Substitutions in a minibinder against bacterial DNA polymerase subunit beta

This site on bacterial DNA polymerase subunit beta poses a problem of mixed chemistry. A helix displays oily leucine, isoleucine and tryptophan side chains among positive charges, while nearby loops offer polar groups and an aspartate. A binder has to cover the former without stranding the latter away from water.

Target sequence: MKSLISISKKIWEERKKYFENYLEHGEKIKRIARDLLSDDLKVLIFGSVVRGDWNANSDIDVLIVSEKFSSNWEENRWVRTHIKRSIGSLSPFQIHLASVEEYESWWKRFVEKNCVEV

Starting binder, the initial working design: SELERLLRSILSPGDFRRAMRLVSRVLASNDEERIARLLIRINKILERNSMATIMRVVELMDELFQAR

The predicted pose of the binder on its target:
């Protein structure tokens, strides 16, 4: 039986690949979201991956902004689940959804200095 | 156990209970894929802790795992 240490190291090595290529994965997320919503939407990556102080156990935070998120809470949940499944449900990506109003009123200032737009 | 004491010291009571349930499931499993999924869930509960602390938790779990 392999040790829990060796299994954990394999998990962390796999996760590191997402951090090292986070922009490529962000562009994939944007394409999937655009196809699902048929919308010219905004995708921002923020947090420790942008600051550079991540470790393999961190999240990669992604904010998706679309006018369509303000009108149907059930559809919002489905979009997040679908994207997460498409990129790998065990990946470090944490998907946040916001309407344009929520972005302008709250998220924009929250992420402003530590984000990259995809 | 040393694992239980460590987890209690770094987690809220609710997170502690969730973590200990997952640890029990790891110790009861012989399926590496299931173990990996459980470890990811434990790592998420520990996300605010340093990697050194997370590694210590994994080491303590492994001691119990090897001893079963």

Every structure and binding effect described here is a computational prediction, not a measurement. Residues belong to the 68-residue binder unless marked as the target's.

Problem: What follows from p.Glu32Asp/p.Ala36Val/p.Leu39Trp, all in helix 3?

Solution: Predicted affinity decreases. Asp32 keeps the salt bridge to target Lys2 but loses target Ile7, while Val36 gains target Ile11 and Leu90. Trp39 also leaves target Ile7, hydrogen-bonding to target Ser8 instead. Uncovering that isoleucine may outweigh the gains.

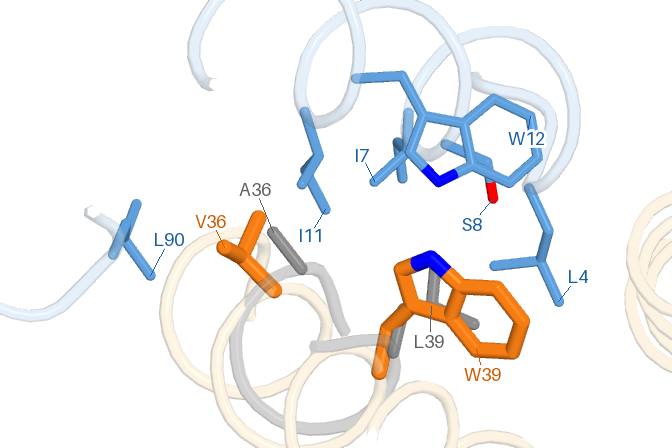
Close-up of p.Leu39Trp/p.Ala36Val near target Ile7, Ser8, Ile11 and Leu90, with old side chains gray, new ones orange and target residues blue. Throughout, dashed lines are the polar contacts of just the one model drawn; the discussion ignores those that don't recur across predictions.

Problem: How does p.Ala36Ile/p.Phe65His, in helices 3 and 4, fare?

Solution: Predicted affinity is about the same. Ile36 reaches target Ile11, which alanine only grazed, and His65 lies against target Met1 and Leu4 as phenylalanine did. A more polar ring seems tolerable there.

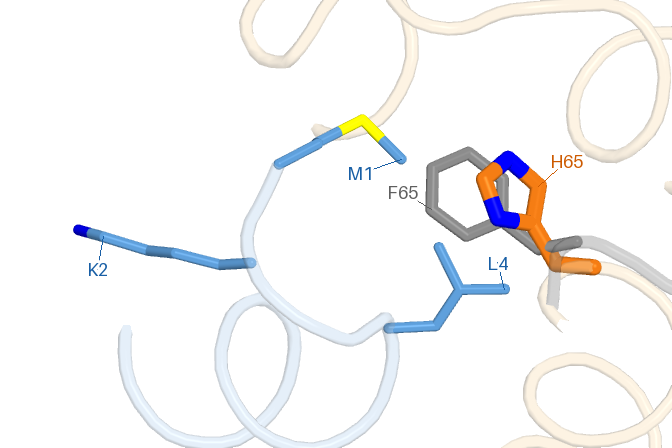
Close-up of p.Phe65His with target Met1, Lys2 and Leu4.

Problem: What does p.Ile40Phe/p.Met55Ile/p.Arg68Tyr do?

Solution: It is predicted to impair binding. In helix 3, Phe40 keeps target Leu90 but trades target Ile11 for Arg15, and Leu39 loses that isoleucine too. Ile55 in helix 4 still meets target Trp12, though Ile54 no longer does, and terminal Tyr68 has no steady partner. The larger ring may disturb the hydrophobic fit.

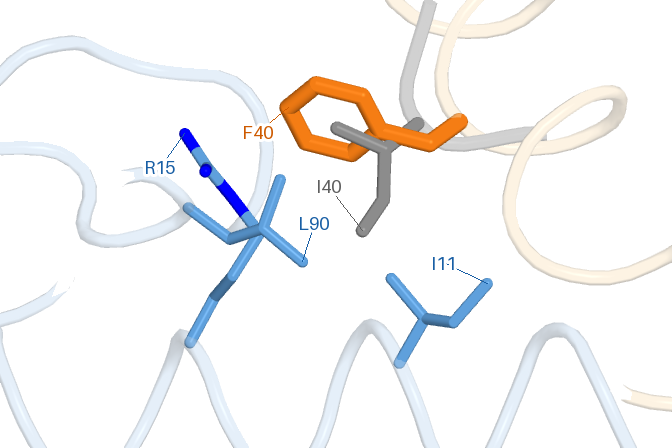
Close-up of p.Ile40Phe with target Ile11, Arg15 and Leu90.

Problem: How does p.Leu39Tyr/p.Ile54Gln/p.Gln66Met compare?

Solution: It comes out far behind in the prediction. Tyr39, like tryptophan earlier, shifts from target Ile7 to Ser8. In helix 4, Gln54 hydrogen-bonds to target Asn57 but gives up target Trp12, as does Met55, while Met66 makes no lasting contact. A polar bond is probably poor compensation for lost nonpolar cover.

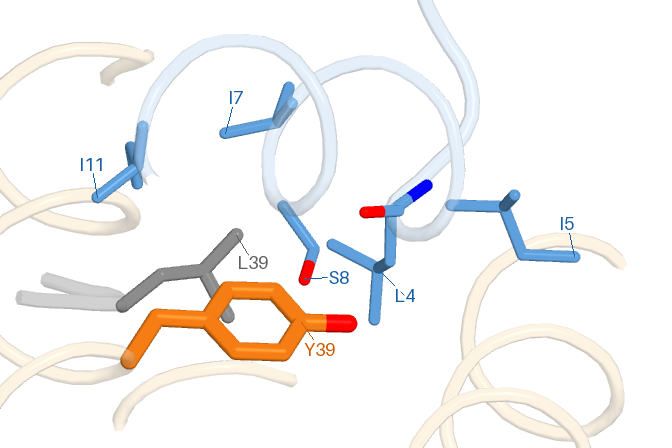
Close-up of p.Leu39Tyr with target Ile7, Ser8 and Ile11.

Problem: What is the effect of p.Asn30Asp/p.Arg37Ile/p.Asn49Gln?

Solution: The prediction hardly moves. Of the loop residues, Asp30 loses asparagine's contact with target Met1, and position 49 remains unengaged. Ile37 in helix 3 only brushes target Leu90, as arginine did. These positions appear peripheral.

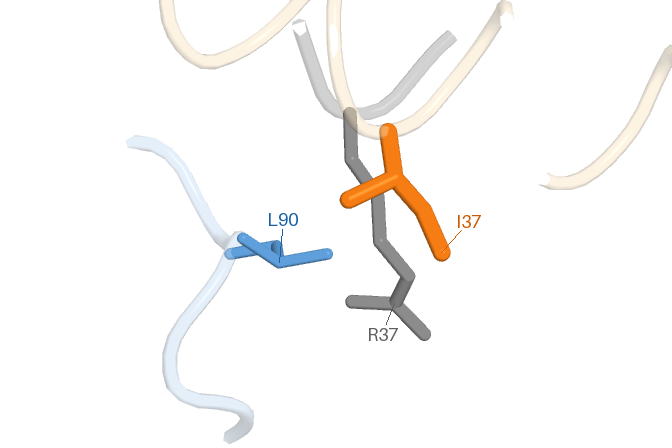
Close-up of p.Arg37Ile with target Leu90.

Problem: What follows from p.Asn43Gly/p.Met61Ala/p.Phe65Trp?

Solution: It comes out ahead in the prediction and becomes the working design. Gly43 in helix 3 gives up a backbone hydrogen bond to target Asn57. Glu47 now rests against that residue, gains a backbone hydrogen bond with target Asn55 and no longer sits near the like charge of target Asp59. Ile35 also gains target Ile7. In helix 4, Ala61 still just grazes target Leu4, while Trp65 keeps that leucine but loses target Met1. Removing a side chain may let helix 3 settle, though no single substitution can be credited.

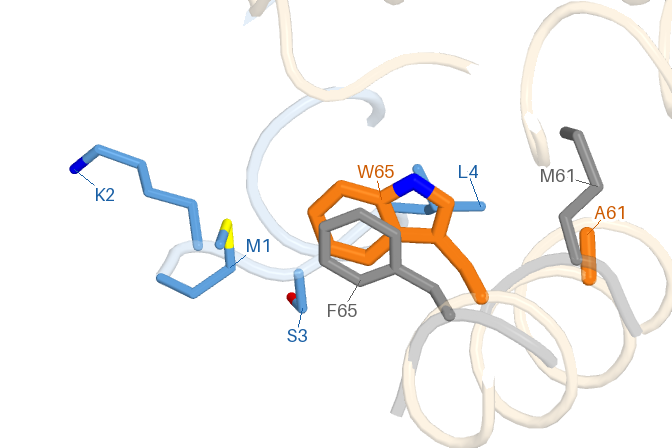
Close-up of p.Phe65Trp/p.Met61Ala with target Met1 and Leu4.

Problem: How does p.Met51Leu/p.Met55Ala/p.Asp62Leu, all in helix 4, fare?

Solution: Predicted affinity decreases sharply, and no reliable complex emerges. Both methionines lay against target Trp12, and Asp62 hydrogen-bonded to the backbone of target Leu4. Leucine cannot make that bond and alanine has little reach, so either loss could matter.

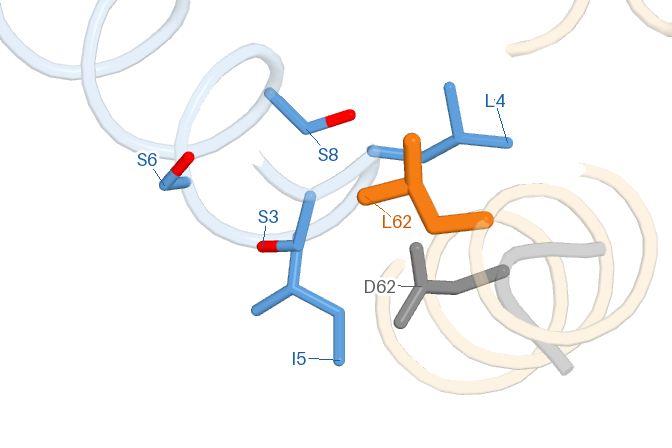
Close-up of p.Asp62Leu, overlaid on the earlier pose, with target Ser3, Leu4 and Ile5.

Problem: What does p.Glu32Lys/p.Asp62Arg do?

Solution: It is predicted to impair binding severely, leaving the pose uncertain. Both acids sat near the target's N-terminus, Glu32 beside target Lys2. Lysine may be repelled there, and arginine cannot replace aspartate as a hydrogen-bond acceptor.

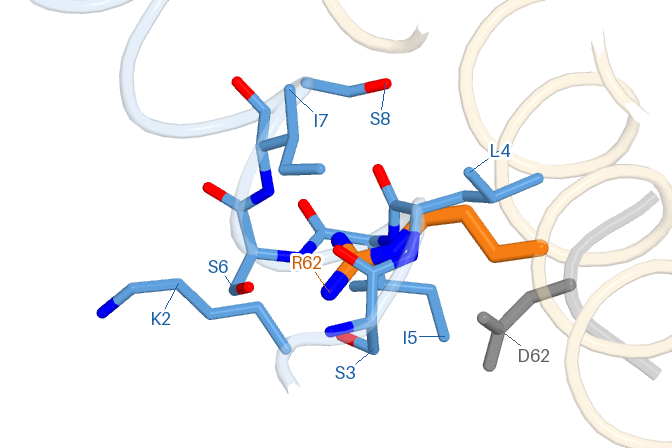
Close-up of p.Asp62Arg, overlaid on the earlier pose, with target Lys2, Ser3 and Leu4.

Problem: How does p.Asn49Phe/p.Glu59Asp compare?

Solution: It comes out level in the prediction. Loop residue 49 only skims target Asn55, before and after. The shorter Asp59 in helix 4 draws back from target Ile5, and Met55 loses target Lys9, suggesting that both contacts are minor.

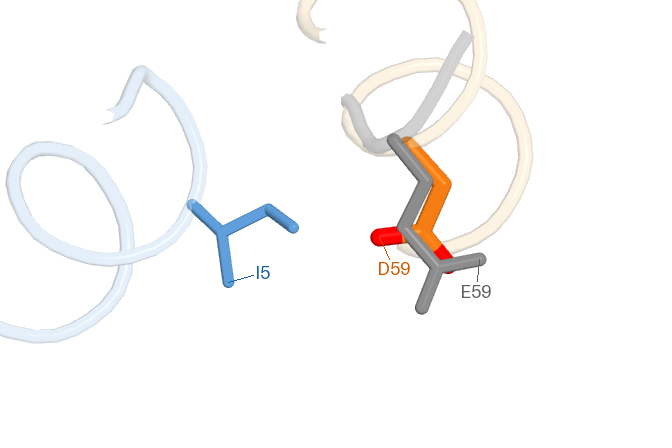
Close-up of p.Glu59Asp with target Ile5.

Problem: What is the effect of p.Ile35Val/p.Glu47Pro, both in helix 3?

Solution: Predicted affinity is essentially unchanged. Val35 still touches target Ile7, although Leu39 moves from it to target Ser8. Pro47 abandons target Asn55 and Asn57, while Ile40 gains target Arg15. The loop contacts of Glu47 thus seem dispensable here, and the shift of residue 39 is not always costly.

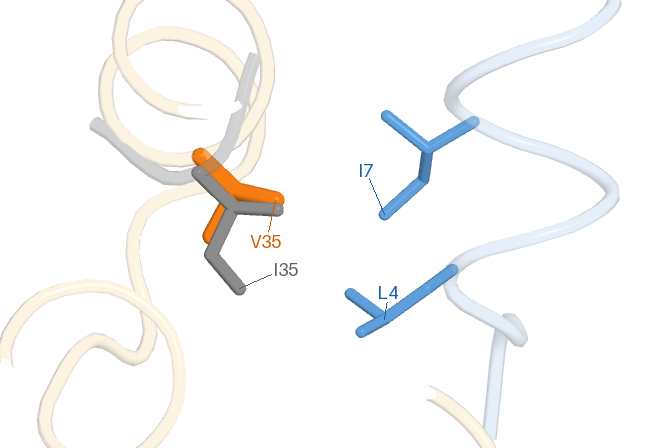
Close-up of p.Ile35Val with target Leu4 and Ile7.

Problem: What follows from p.Met55Phe/p.Val58Glu/p.Glu59Tyr, all in helix 4?

Solution: It falls far behind in the prediction, without a dependable pose. Val58 nestled among target Leu4, Ile5, Ser8 and Trp12, where burying a charge would probably be expensive. The new rings could also crowd target Trp12 and Ile5, which their predecessors touched.

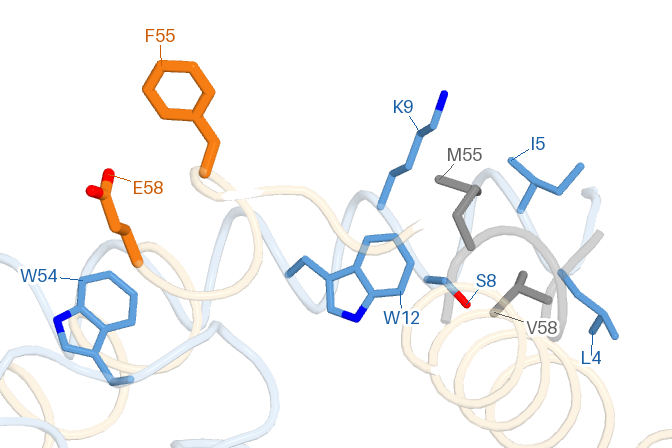
Close-up of p.Met55Phe/p.Val58Glu, overlaid on the earlier pose, with target Leu4, Ile5, Ser8 and Trp12.

Problem: How does p.Lys44Glu/p.Glu59Arg/p.Asp62Gly fare?

Solution: Predicted affinity drops steeply, and the binder's placement becomes unclear. Lys44 in helix 3 formed a salt bridge with target Asp59, which glutamate would repel. Gly62 has no side chain to offer the target backbone, and Arg59 reverses a charge beside target Ile5. Their shares of the loss cannot be separated.

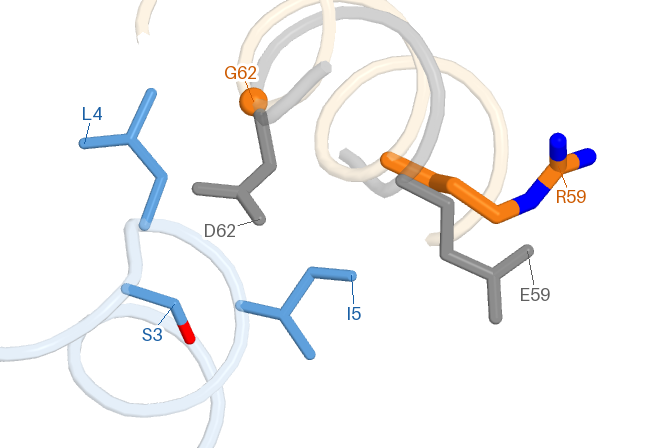
Close-up of p.Asp62Gly/p.Glu59Arg with target Ser3, Leu4 and Ile5.

Problem: What does p.Ala61His/p.Gln66Glu, in helix 4, do?

Solution: It is predicted to impair binding greatly, and no trustworthy pose results. Ala61 only grazed target Leu4, and Gln66 target Lys2 and Ser3, so the contacts do not explain this. Size alone is doubtful, since methionine once occupied position 61.

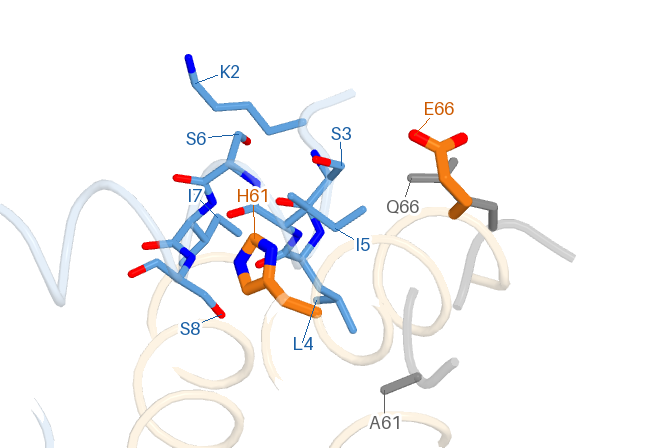
Close-up of p.Gln66Glu/p.Ala61His, overlaid on the earlier pose, with target Lys2, Ser3 and Leu4.

Problem: How does p.Glu47Lys/p.Ala61Pro compare?

Solution: The prediction puts it far behind, with no settled pose. Glu47 met target Asn55 and Asn57, but those contacts were lost earlier without evident cost. Proline, lacking a backbone NH, may instead disrupt helix 4 between Val58 and Asp62.

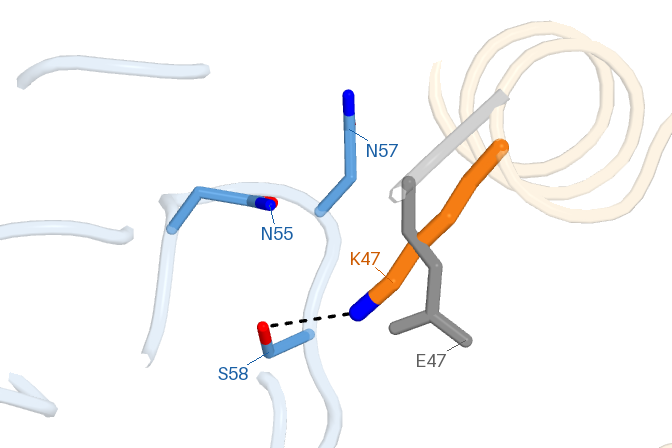
Close-up of p.Glu47Lys with target Asn55, Asn57 and Ser58.

Problem: What is the effect of p.Glu4Arg/p.Trp65Tyr?

Solution: Predicted affinity increases, and this becomes the working design. Tyr65 keeps target Leu4 and regains target Met1, perhaps because a smaller ring fits better. Position 4 in helix 1 has no steady target contact either way, though an indirect effect of its charge remains possible.

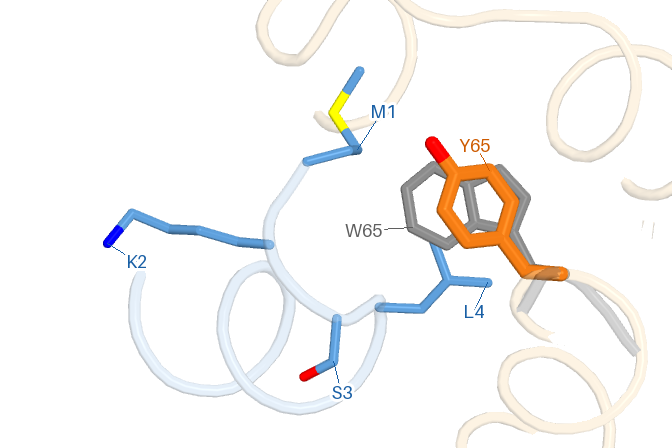
Close-up of p.Trp65Tyr with target Met1 and Leu4.

Problem: What follows from p.Leu22Tyr/p.Glu47Asn?

Solution: Predicted affinity decreases greatly, and the complex cannot be placed reliably. Leu22 in helix 2 had no steady target contact, and Glu47's contacts with target Asn55 and Asn57 seemed expendable. Tyrosine might disturb the binder's own fold, but the contacts offer no clear answer.

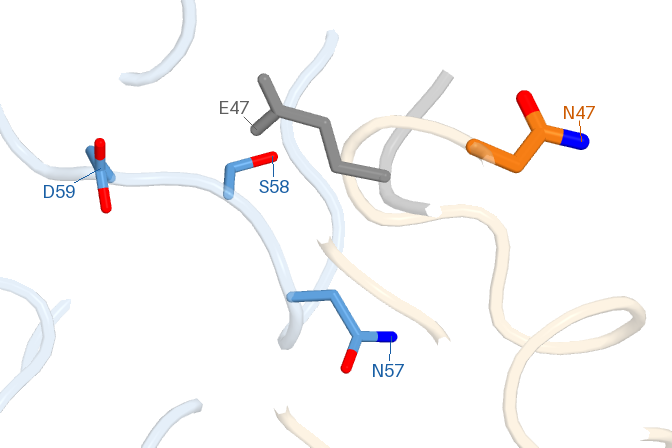
Close-up of p.Glu47Asn, overlaid on the earlier pose, with target Asn57, Ser58 and Asp59.

Problem: How does p.Met51Arg/p.Met55Glu/p.Tyr65Phe, all in helix 4, fare?

Solution: It comes out behind in the prediction. Arg51 keeps target Trp12 but loses target Asn55, Glu55 leaves target Lys9 and Trp12, and Val58 loses that tryptophan too. Phe65 preserves tyrosine's contacts, so replacing oily methionines with charges is the likelier cause.

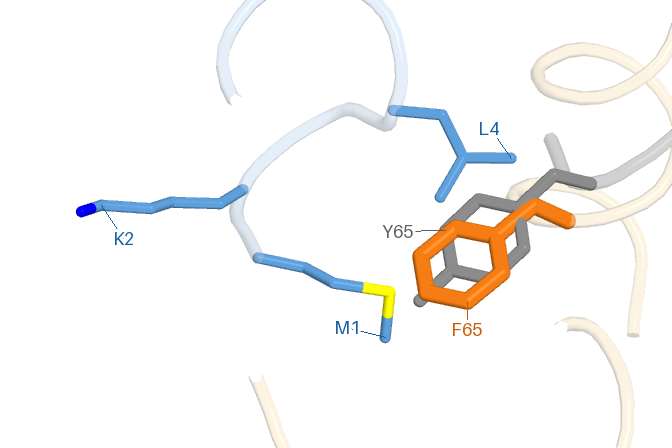
Close-up of p.Tyr65Phe with target Met1, Lys2 and Leu4.

The best design overall carries p.Glu4Arg/p.Asn43Gly/p.Met61Ala/p.Phe65Tyr. It comes out far ahead of the start in the prediction, with a confidently modelled interface.

Final binder: SELRRLLRSILSPGDFRRAMRLVSRVLASNDEERIARLLIRIGKILERNSMATIMRVVELADELYQAR

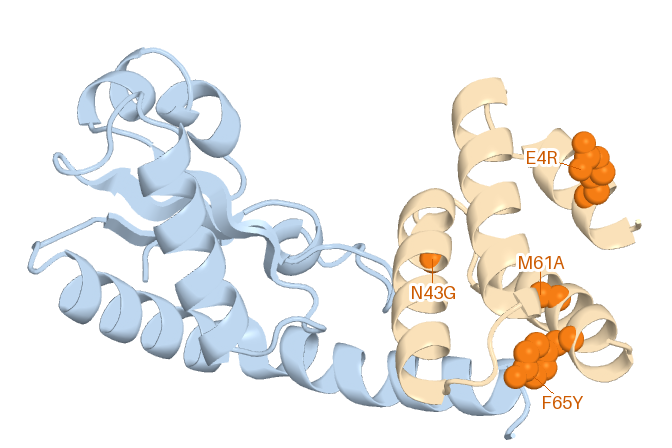
The whole final complex, with the target pale blue, the binder pale orange and side chains that differ from the start as orange spheres.

What does this target want from a binder? Substitutions always came in groups, so preferences at single positions are inferences. The predictions favor nonpolar cover for the target helix: aliphatic Leu39 and Ile40 around target Ile7, Ile11 and Leu90; Met51, Ile54 and Met55 around target Trp12; compact Val58 near target Leu4 and Ile5; and a ring such as Tyr65 against target Met1 and Leu4. They also favor Asp62 as an acceptor for the target backbone, positive Lys44 opposite target Asp59 and Glu32 beside target Lys2, with small residues at 43 and 61. Positions 30, 37 and 49 appear tolerant. The predictions argue against aromatics at 39 and 40, polar or charged residues in the oily face of helix 4, proline within that helix, and reversed charges at 32, 44 or 62.